# Changing a helical minibinder against Mini-ribonuclease 3

The starting design is a 75-residue minibinder that lays two helices against Mini-ribonuclease 3 from Bacillota. All structures and outcomes here come from computational prediction, with nothing measured in a laboratory.

Target sequence: MENTSVHSLADEISPLTLAFVGDGVYDLLVREYLVRKANRSVGELNKIKVSLVNCKSQAEFAKVLMPTLTEKELAVYKRGRNAAPKCTPKNGSVADYHSATGLEALFGYLQINKDQSRINELFEIIIHTRFGE

Starting design: SEAERENRRELRRAIEDFENALVQLGEALRDIIENRKHHPHDKEKEAQLLEEFGLRIEAVIDTAEQIILILKRMQ

Predicted starting complex, target first:
């Protein structure tokens, strides 16, 4: 039986579970972008990918995205940020880790709602911020 | 109505978020106290715990504001 609303399902999923999904979504977006951009060795691709998916970078991208978020999207981001588990980061700040969790929750939310158009819009802003494109 | 049921579900989740934030805030404070008691010279850990505590304060504020927003919508 089909779910009566994909939007409703995403509202029922915990923010950390949404971040679990969003981690994969964001990672895939980065990987596909890098491969389409240029034909590089896997080693070089991994190095560039790490520079985009680390928590410090995700926190910076979250700051850039915040003014463009709807009230619902901002609430999802904040739910993820505020729900982040305790951490003892070796690199980066506790705040960066929380912000990264919020960003991942947002991408997970959009993915569960199957809002690929919005995902692409947000990712284009991230890419523009990082590469000026 | 459907809108009323959605508001009640949203309110229930917001209250749960607020309650969880309060628990995490208390845990963050306890962690600071325990670290000062057992590892008084670990300044790097203390700085991380103080940052965590501040973030949990913000979480309590954010979740309380969400509850207020939902309650006003239901008026």
């Amino acid at each position: 039986m089909e779910n009566t609303s994909v939007h409703s399902l995403a509202d029922e999923i915990s923010p950390l579970t949404l971040a679990f999904v969003g981690d994969g979504v964001y990672d895939l977006l980065v990987r596909e972008y890098l491969v389409r951009k240029a034909n590089r060795s896997v080693g070089e691709l991994n190095k560039i990918k790490v520079s985009l998916v680390n928590c410090k970078s995700q926190a910076e991208f979250a700051k850039v995205l915040m003014p463009t978020l709807t009230e619902k999207e901002l609430a999802v981001y904040k739910r993820g940020r505020n729900a982040a588990p305790k951490c003892t980061p070796k690199n980066g700040s506790v705040a960066d880790y929380h912000s990264a969790t919020g960003l991942e929750a947002l991408f997970g939310y959009l993915q569960i709602n199957k809002d690929q158009s919005r995902i692409n819009e947000l990712f284009e802003i991230i890419i523009h911020t990082r590469f000026g494109e | 109505s459907e809108a009323e049921r959605e508001n009640r579900r949203e309110l229930r989740r917001a209250i749960e978020d607020f309650e969880n934030a309060l628990v995490q805030l208390g845990e963050a404070l306890r962690d600071i106290i325990e670290n000062r008691k057992h590892h008084p010279h670990d300044k790097e850990k203390e700085a991380q715990l103080l940052e965590e505590f501040g973030l949990r304060i913000e979480a309590v504020i954010d979740t309380a504001e969400q509850i207020i927003l939902i309650l006003k919508r239901m008026q």

Binder helix 1 forms salt bridges from R13, D17 and D31 to target E12, R79 and K86, respectively. Helix 2 rests on target V94, A95 and H98 and hydrogen bonds to the stretch around target N82. Each candidate is made from, and compared with, the parent sequence, meaning the best design so far.

## E58→M

Binder E58, on helix 2, has no lasting contact with the target. With methionine here, the candidate ranks about the same and is not kept. M58 makes no steady contact either, which probably explains why losing the charge matters little.

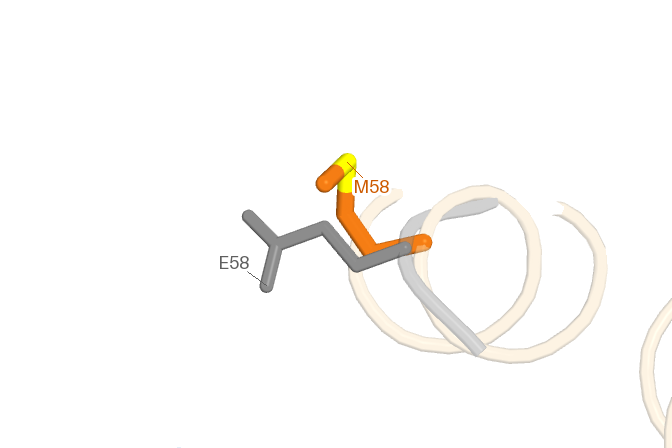
E58→M, with the old side chain gray and the new one orange; target residues, blue in other close-ups, are too distant to draw. Throughout, dashed lines are the polar contacts of just the one model drawn; a bond that most other predictions lack is treated as absent in the text.

## E52→K

Binder E52, on helix 2, lies against target K86 and V94 and hydrogen bonds to H98. The lysine version is expected to be a weaker binder. K52 touches target T88 and V94 but loses K86 and H98, while binder D62 gains a salt bridge to target K78. A positive charge plausibly suits the neighborhood of K86 poorly.

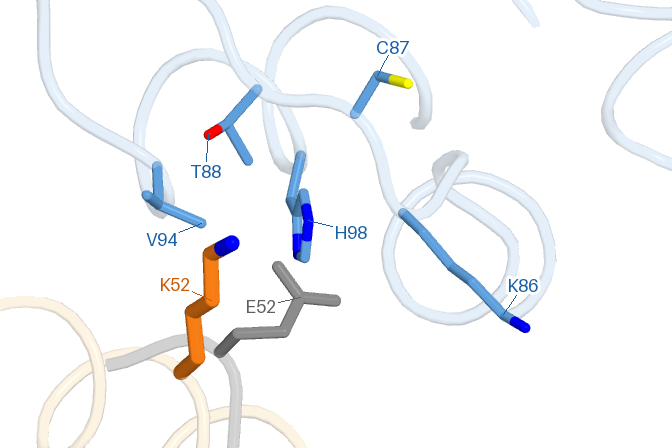
E52→K beside target K86, C87, T88, V94 and H98.

## E52→I + A59→S

This candidate replaces the same glutamate along with binder A59, which rests on target N82. It ranks worse. I52 keeps only target V94, while S59 adds a hydrogen bond to N82. Losing glutamate's polar contacts may outweigh that gain, though the changes are not separated.

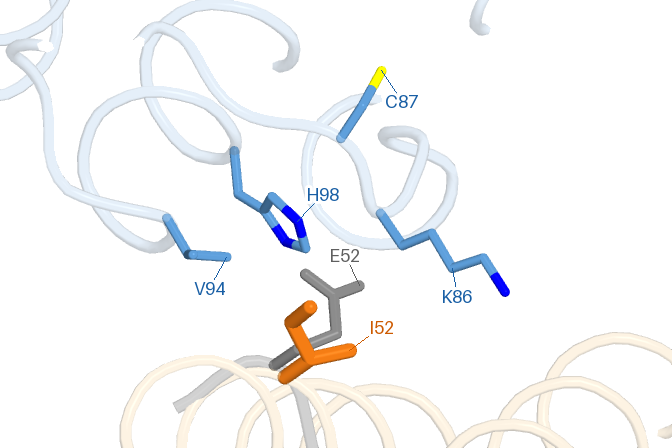
E52→I with target K86, C87, V94 and H98.

## Q48→M

Binder Q48, on helix 2, leans on target V94. The change leaves the ranking essentially level, and the parent sequence stays. M48 reaches target T88 as well as V94, so an added contact need not improve a design.

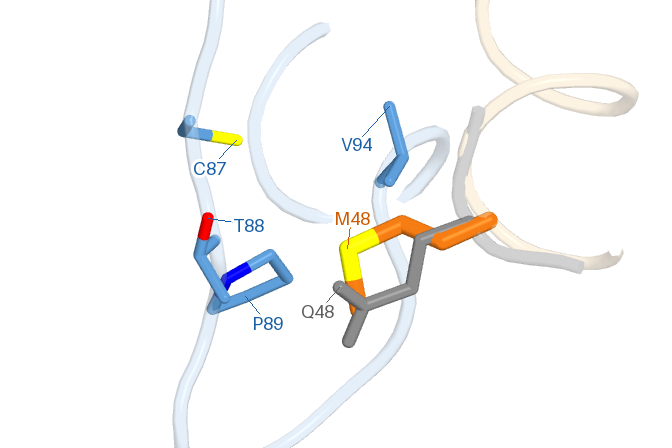
Q48→M near target C87, T88, P89 and V94.

## Q24→M + L69→K

Binder Q24, on helix 1, only grazes target N82, A83 and A84, and L69, on helix 2, has no stable partner. The candidate is expected to be a stronger binder and becomes the parent sequence.

M24 settles on target A83 and K69 forms a salt bridge with target E71, although binder E52 loses its hydrogen bond to H98. Methionine suits alanine's nonpolar methyl group, and lysine complements the acid. Either change, or both, could account for the gain.

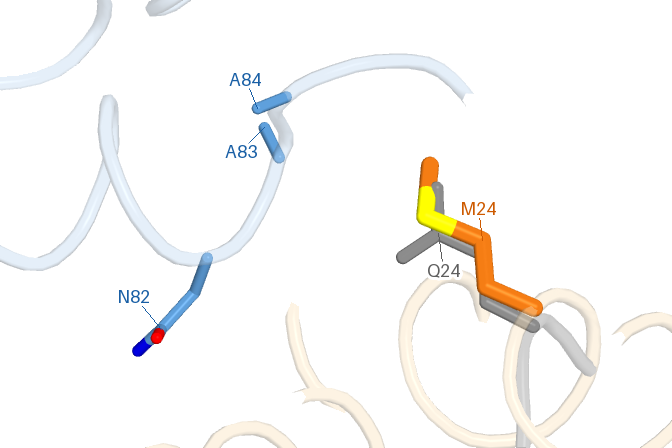
Q24→M beside target N82, A83 and A84.

## R56→N + A59→L

On helix 2, binder R56 hydrogen bonds to the backbone of target N82 and A84, and A59 sits against N82. The candidate ranks far worse. It cannot be placed reliably on the target, so there are no new contacts to interpret. Asparagine may be too short to replace arginine's bonds, and leucine may crowd N82.

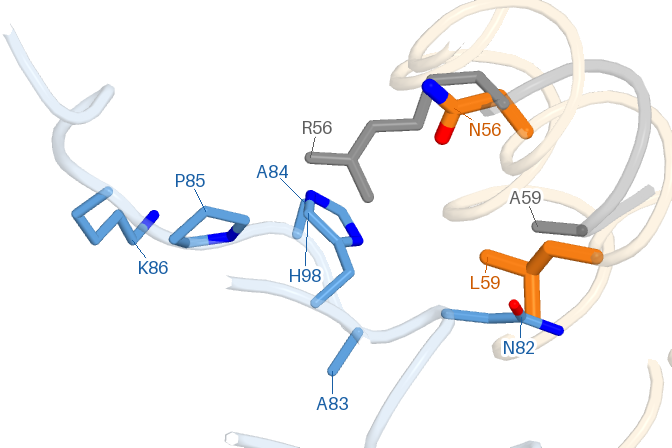
R56→N + A59→L with target N82 through K86 and H98.

## L55→F

Binder L55, on helix 2, nestles among target V94, A95 and H98. Phenylalanine is expected to give a weaker binder. The ring keeps H98 but trades the others for target R81 and N82. Binder E52 shifts from V94 to K86 and H98, and binder E6 loses target H7. The larger side chain apparently does not fit leucine's place.

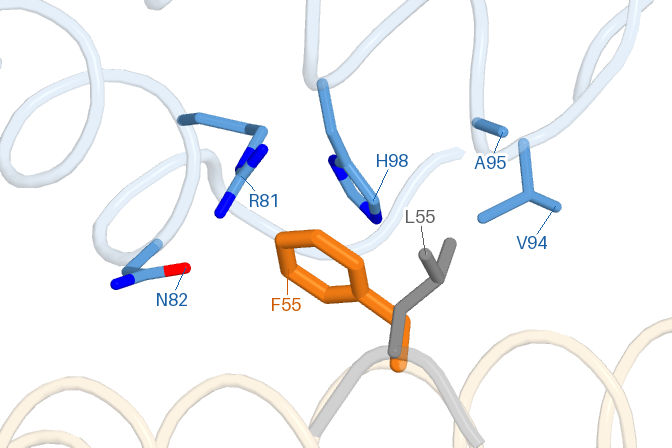
L55→F among target R81, N82, V94, A95 and H98.

## R30→K + A59→G

Binder R30, on helix 1, has no regular target partner, while A59 touches target N82. The ranking is about unchanged, and neither change is retained. K30 is likewise unengaged and G59 hardly reaches N82, suggesting that alanine's methyl group contributes little.

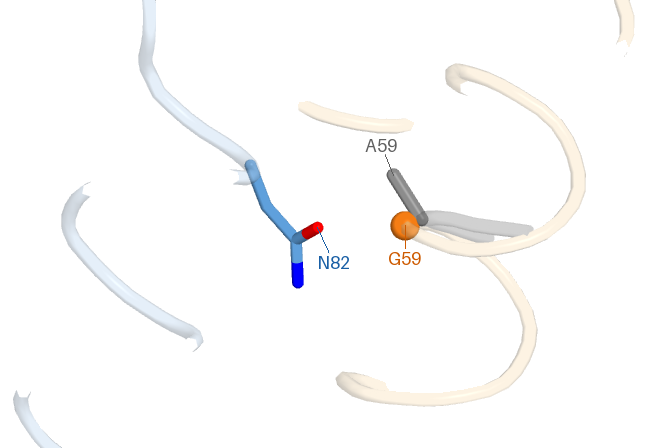
A59→G next to target N82.

## L55→D

Here aspartate replaces the binder leucine that contacts target V94, A95 and H98. The candidate ranks worse. D55 touches and hydrogen bonds to H98 but gives up V94 and A95. As with phenylalanine, leaving that nonpolar patch is the likely cost.

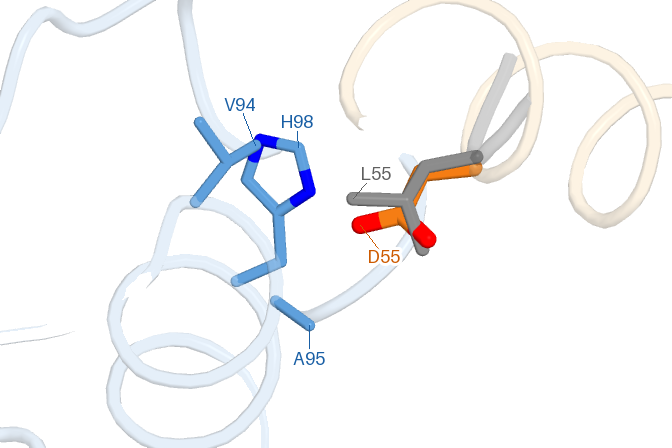
L55→D with target V94, A95 and H98.

## D31→K

Binder D31, on helix 1, forms a salt bridge with target K86. Reversing its charge is expected to make a weaker binder. K31 only brushes K86, and binder E51 slips off target V94, although binder R13 gains a bridge to target E12. Replacing attraction with repulsion probably explains the result.

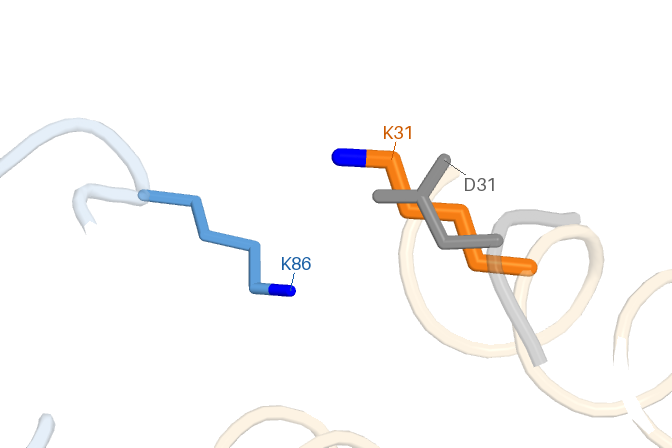
D31→K beside target K86.

## E52→I + E58→M

In this parent sequence, binder E52 touches just target V94, and E58 has no steady partner. The pair ranks worse. I52 still meets V94, M58 remains unengaged, and binder R56 loses its bond to the target N82 backbone. Since E58→M alone is neutral in the starting design, isoleucine is the likelier cause, perhaps by disturbing R56 one helical turn away.

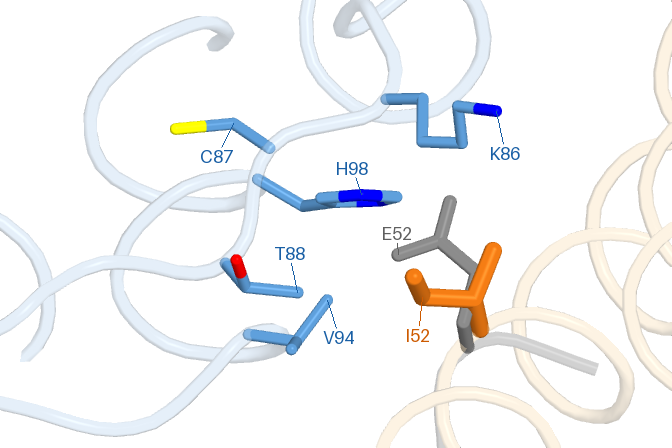
E52→I near target K86, C87, T88, V94 and H98.

## R9→F

Binder R9, early in helix 1, touches and hydrogen bonds to target H7. With phenylalanine, the candidate is expected to be a stronger binder, and it takes over as the parent sequence.

F9 lies across target H7, D11 and E12. Binder R13 exchanges packing on D11 for a salt bridge with it and now leans on target R79, while binder E52 regains its bond to target H98. The broad ring seems to cover this surface better than arginine, and may help position R13.

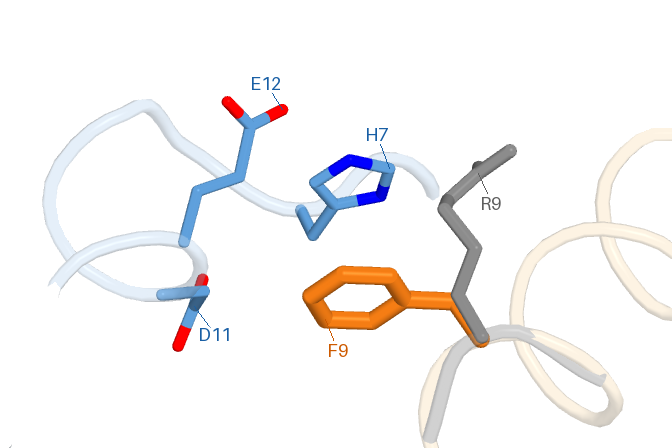
R9→F with target H7, D11 and E12.

## E58→M + I70→V

Neither binder E58 nor I70, both on helix 2, consistently meets the target. The candidate ranks roughly level with the parent sequence, which stays. M58 and V70 form no lasting contacts either, as might be expected of positions outside the interface.

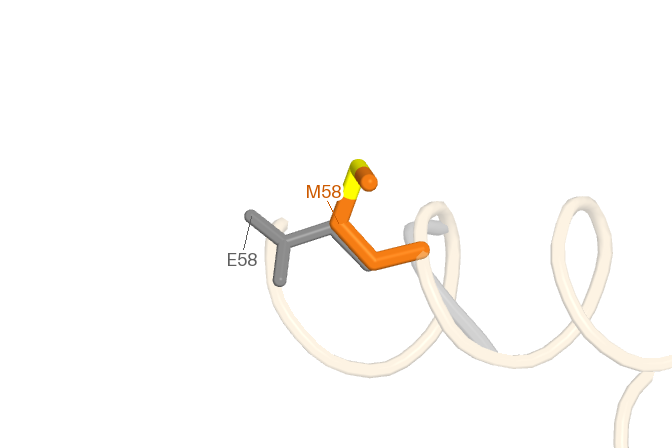
E58→M, with no target residue near enough to draw.

## M24→F + R56→K

Binder M24 rests on target A83, and R56 bonds to the backbone of target N82 and A84. This candidate is expected to be a much weaker binder. F24 merely skims N82, K56 keeps only the A84 bond, and binder K45 loses a hydrogen bond to target T88. Lysine may be unable to span the backbone as arginine's branched tip does, but the ring could share the blame.

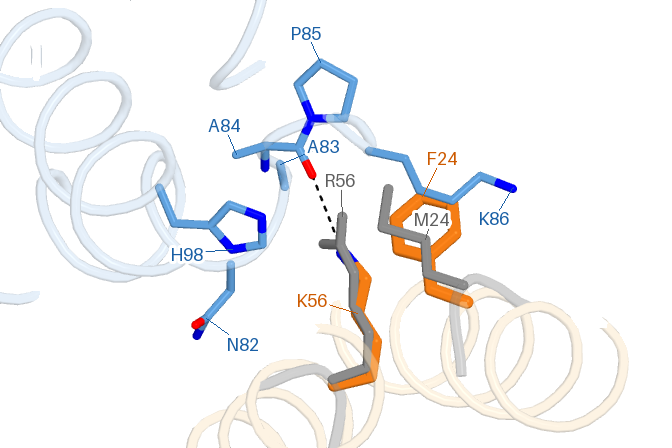
M24→F + R56→K with target N82 through K86 and H98.

## D17→G + M24→F

On helix 1, binder D17 pairs with target R79, and M24 contacts target A83. The candidate ranks far worse. F24 keeps A83, but G17 loses the salt bridge, and binder K45 again releases target T88. Glycine may also loosen the helix. Because M24→F is never tested alone, its share of either large drop is unknown.

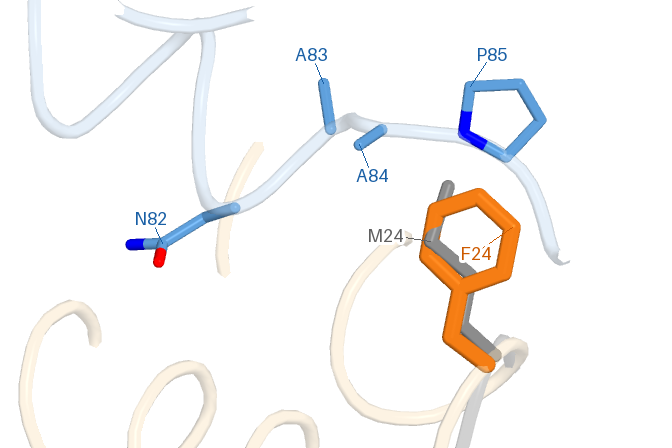
M24→F beside target N82, A83, A84 and P85.

## F9→L

Binder F9 covers target H7, D11 and E12. The leucine version is expected to be a weaker binder. L9 holds no steady contact, and binder R13 loses its salt bridge to D11 and its packing on target R79. Being hydrophobic appears insufficient here, and the ring's reach and flat shape probably matter.

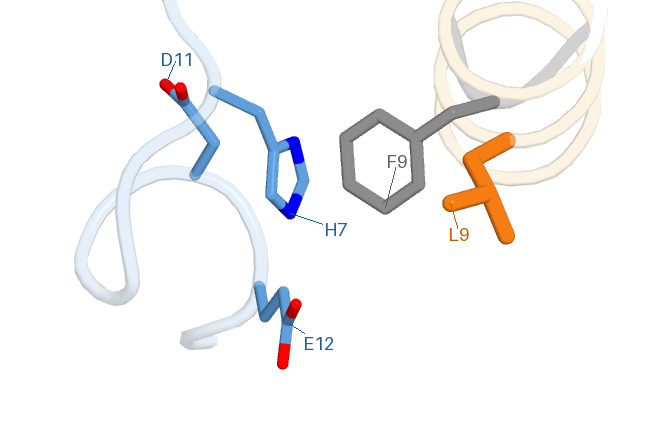
F9→L near target H7, D11 and E12.

## Q48→M + A59→G

Binder Q48 now lightly brushes target T88, P89 and V94, while A59 sits on target N82. The candidate ranks about the same and is set aside. M48 lies against T88 and V94, and G59 scarcely meets N82. This agrees with the earlier neutral candidates carrying these changes.

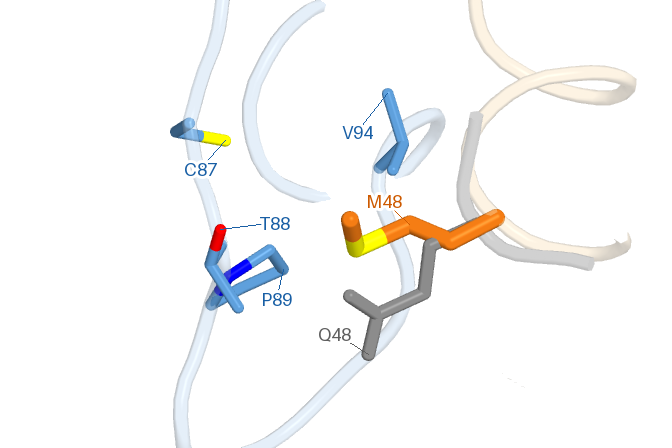
Q48→M with target C87, T88, P89 and V94.

## What this target wants from a binder

The best design carries R9→F + Q24→M + L69→K. It ranks far better than the start, and its interface is predicted with confidence.

Final design: SEAERENRFELRRAIEDFENALVMLGEALRDIIENRKHHPHDKEKEAQLLEEFGLRIEAVIDTAEQIIKILKRMQ

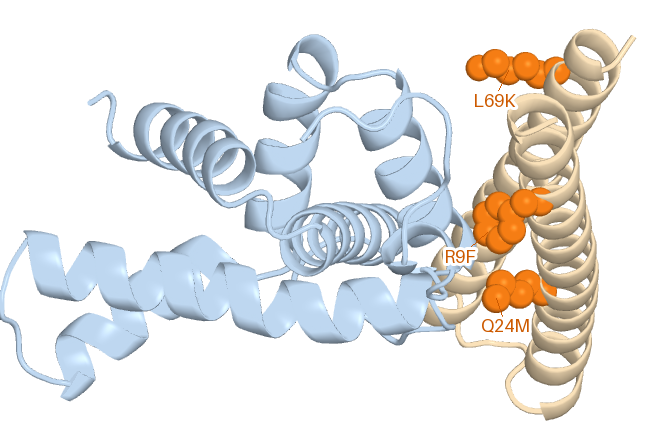
The final complex, with the target pale blue, the binder pale orange and the side chains that differ from the start as orange spheres.

On binder helix 1, the predictions favor an aromatic ring at position 9 over target H7, D11 and E12, with R13 alongside, and an acid at 31 facing target K86. They also support an acid at 17 for target R79 and methionine at 24 on target A83, though that evidence comes from paired changes.

On helix 2, they favor glutamate at 52 near target H98 and leucine at 55 on target V94 and A95. Paired changes further point to arginine at 56 for the target N82 and A84 backbone, and lysine at 69 for target E71. Binder K45, E51 and D62 also make contacts but are untested. Positions 30, 48, 58 and 70 tolerate the substitutions tried, and 59 accepts alanine or glycine.

The predictions argue against lysine at 31 or 52, near target K86, and against isoleucine at 52, phenylalanine or aspartate at 55, and leucine at 9. The largest losses come with paired changes that remove binder R56 or D17, so both are best preserved.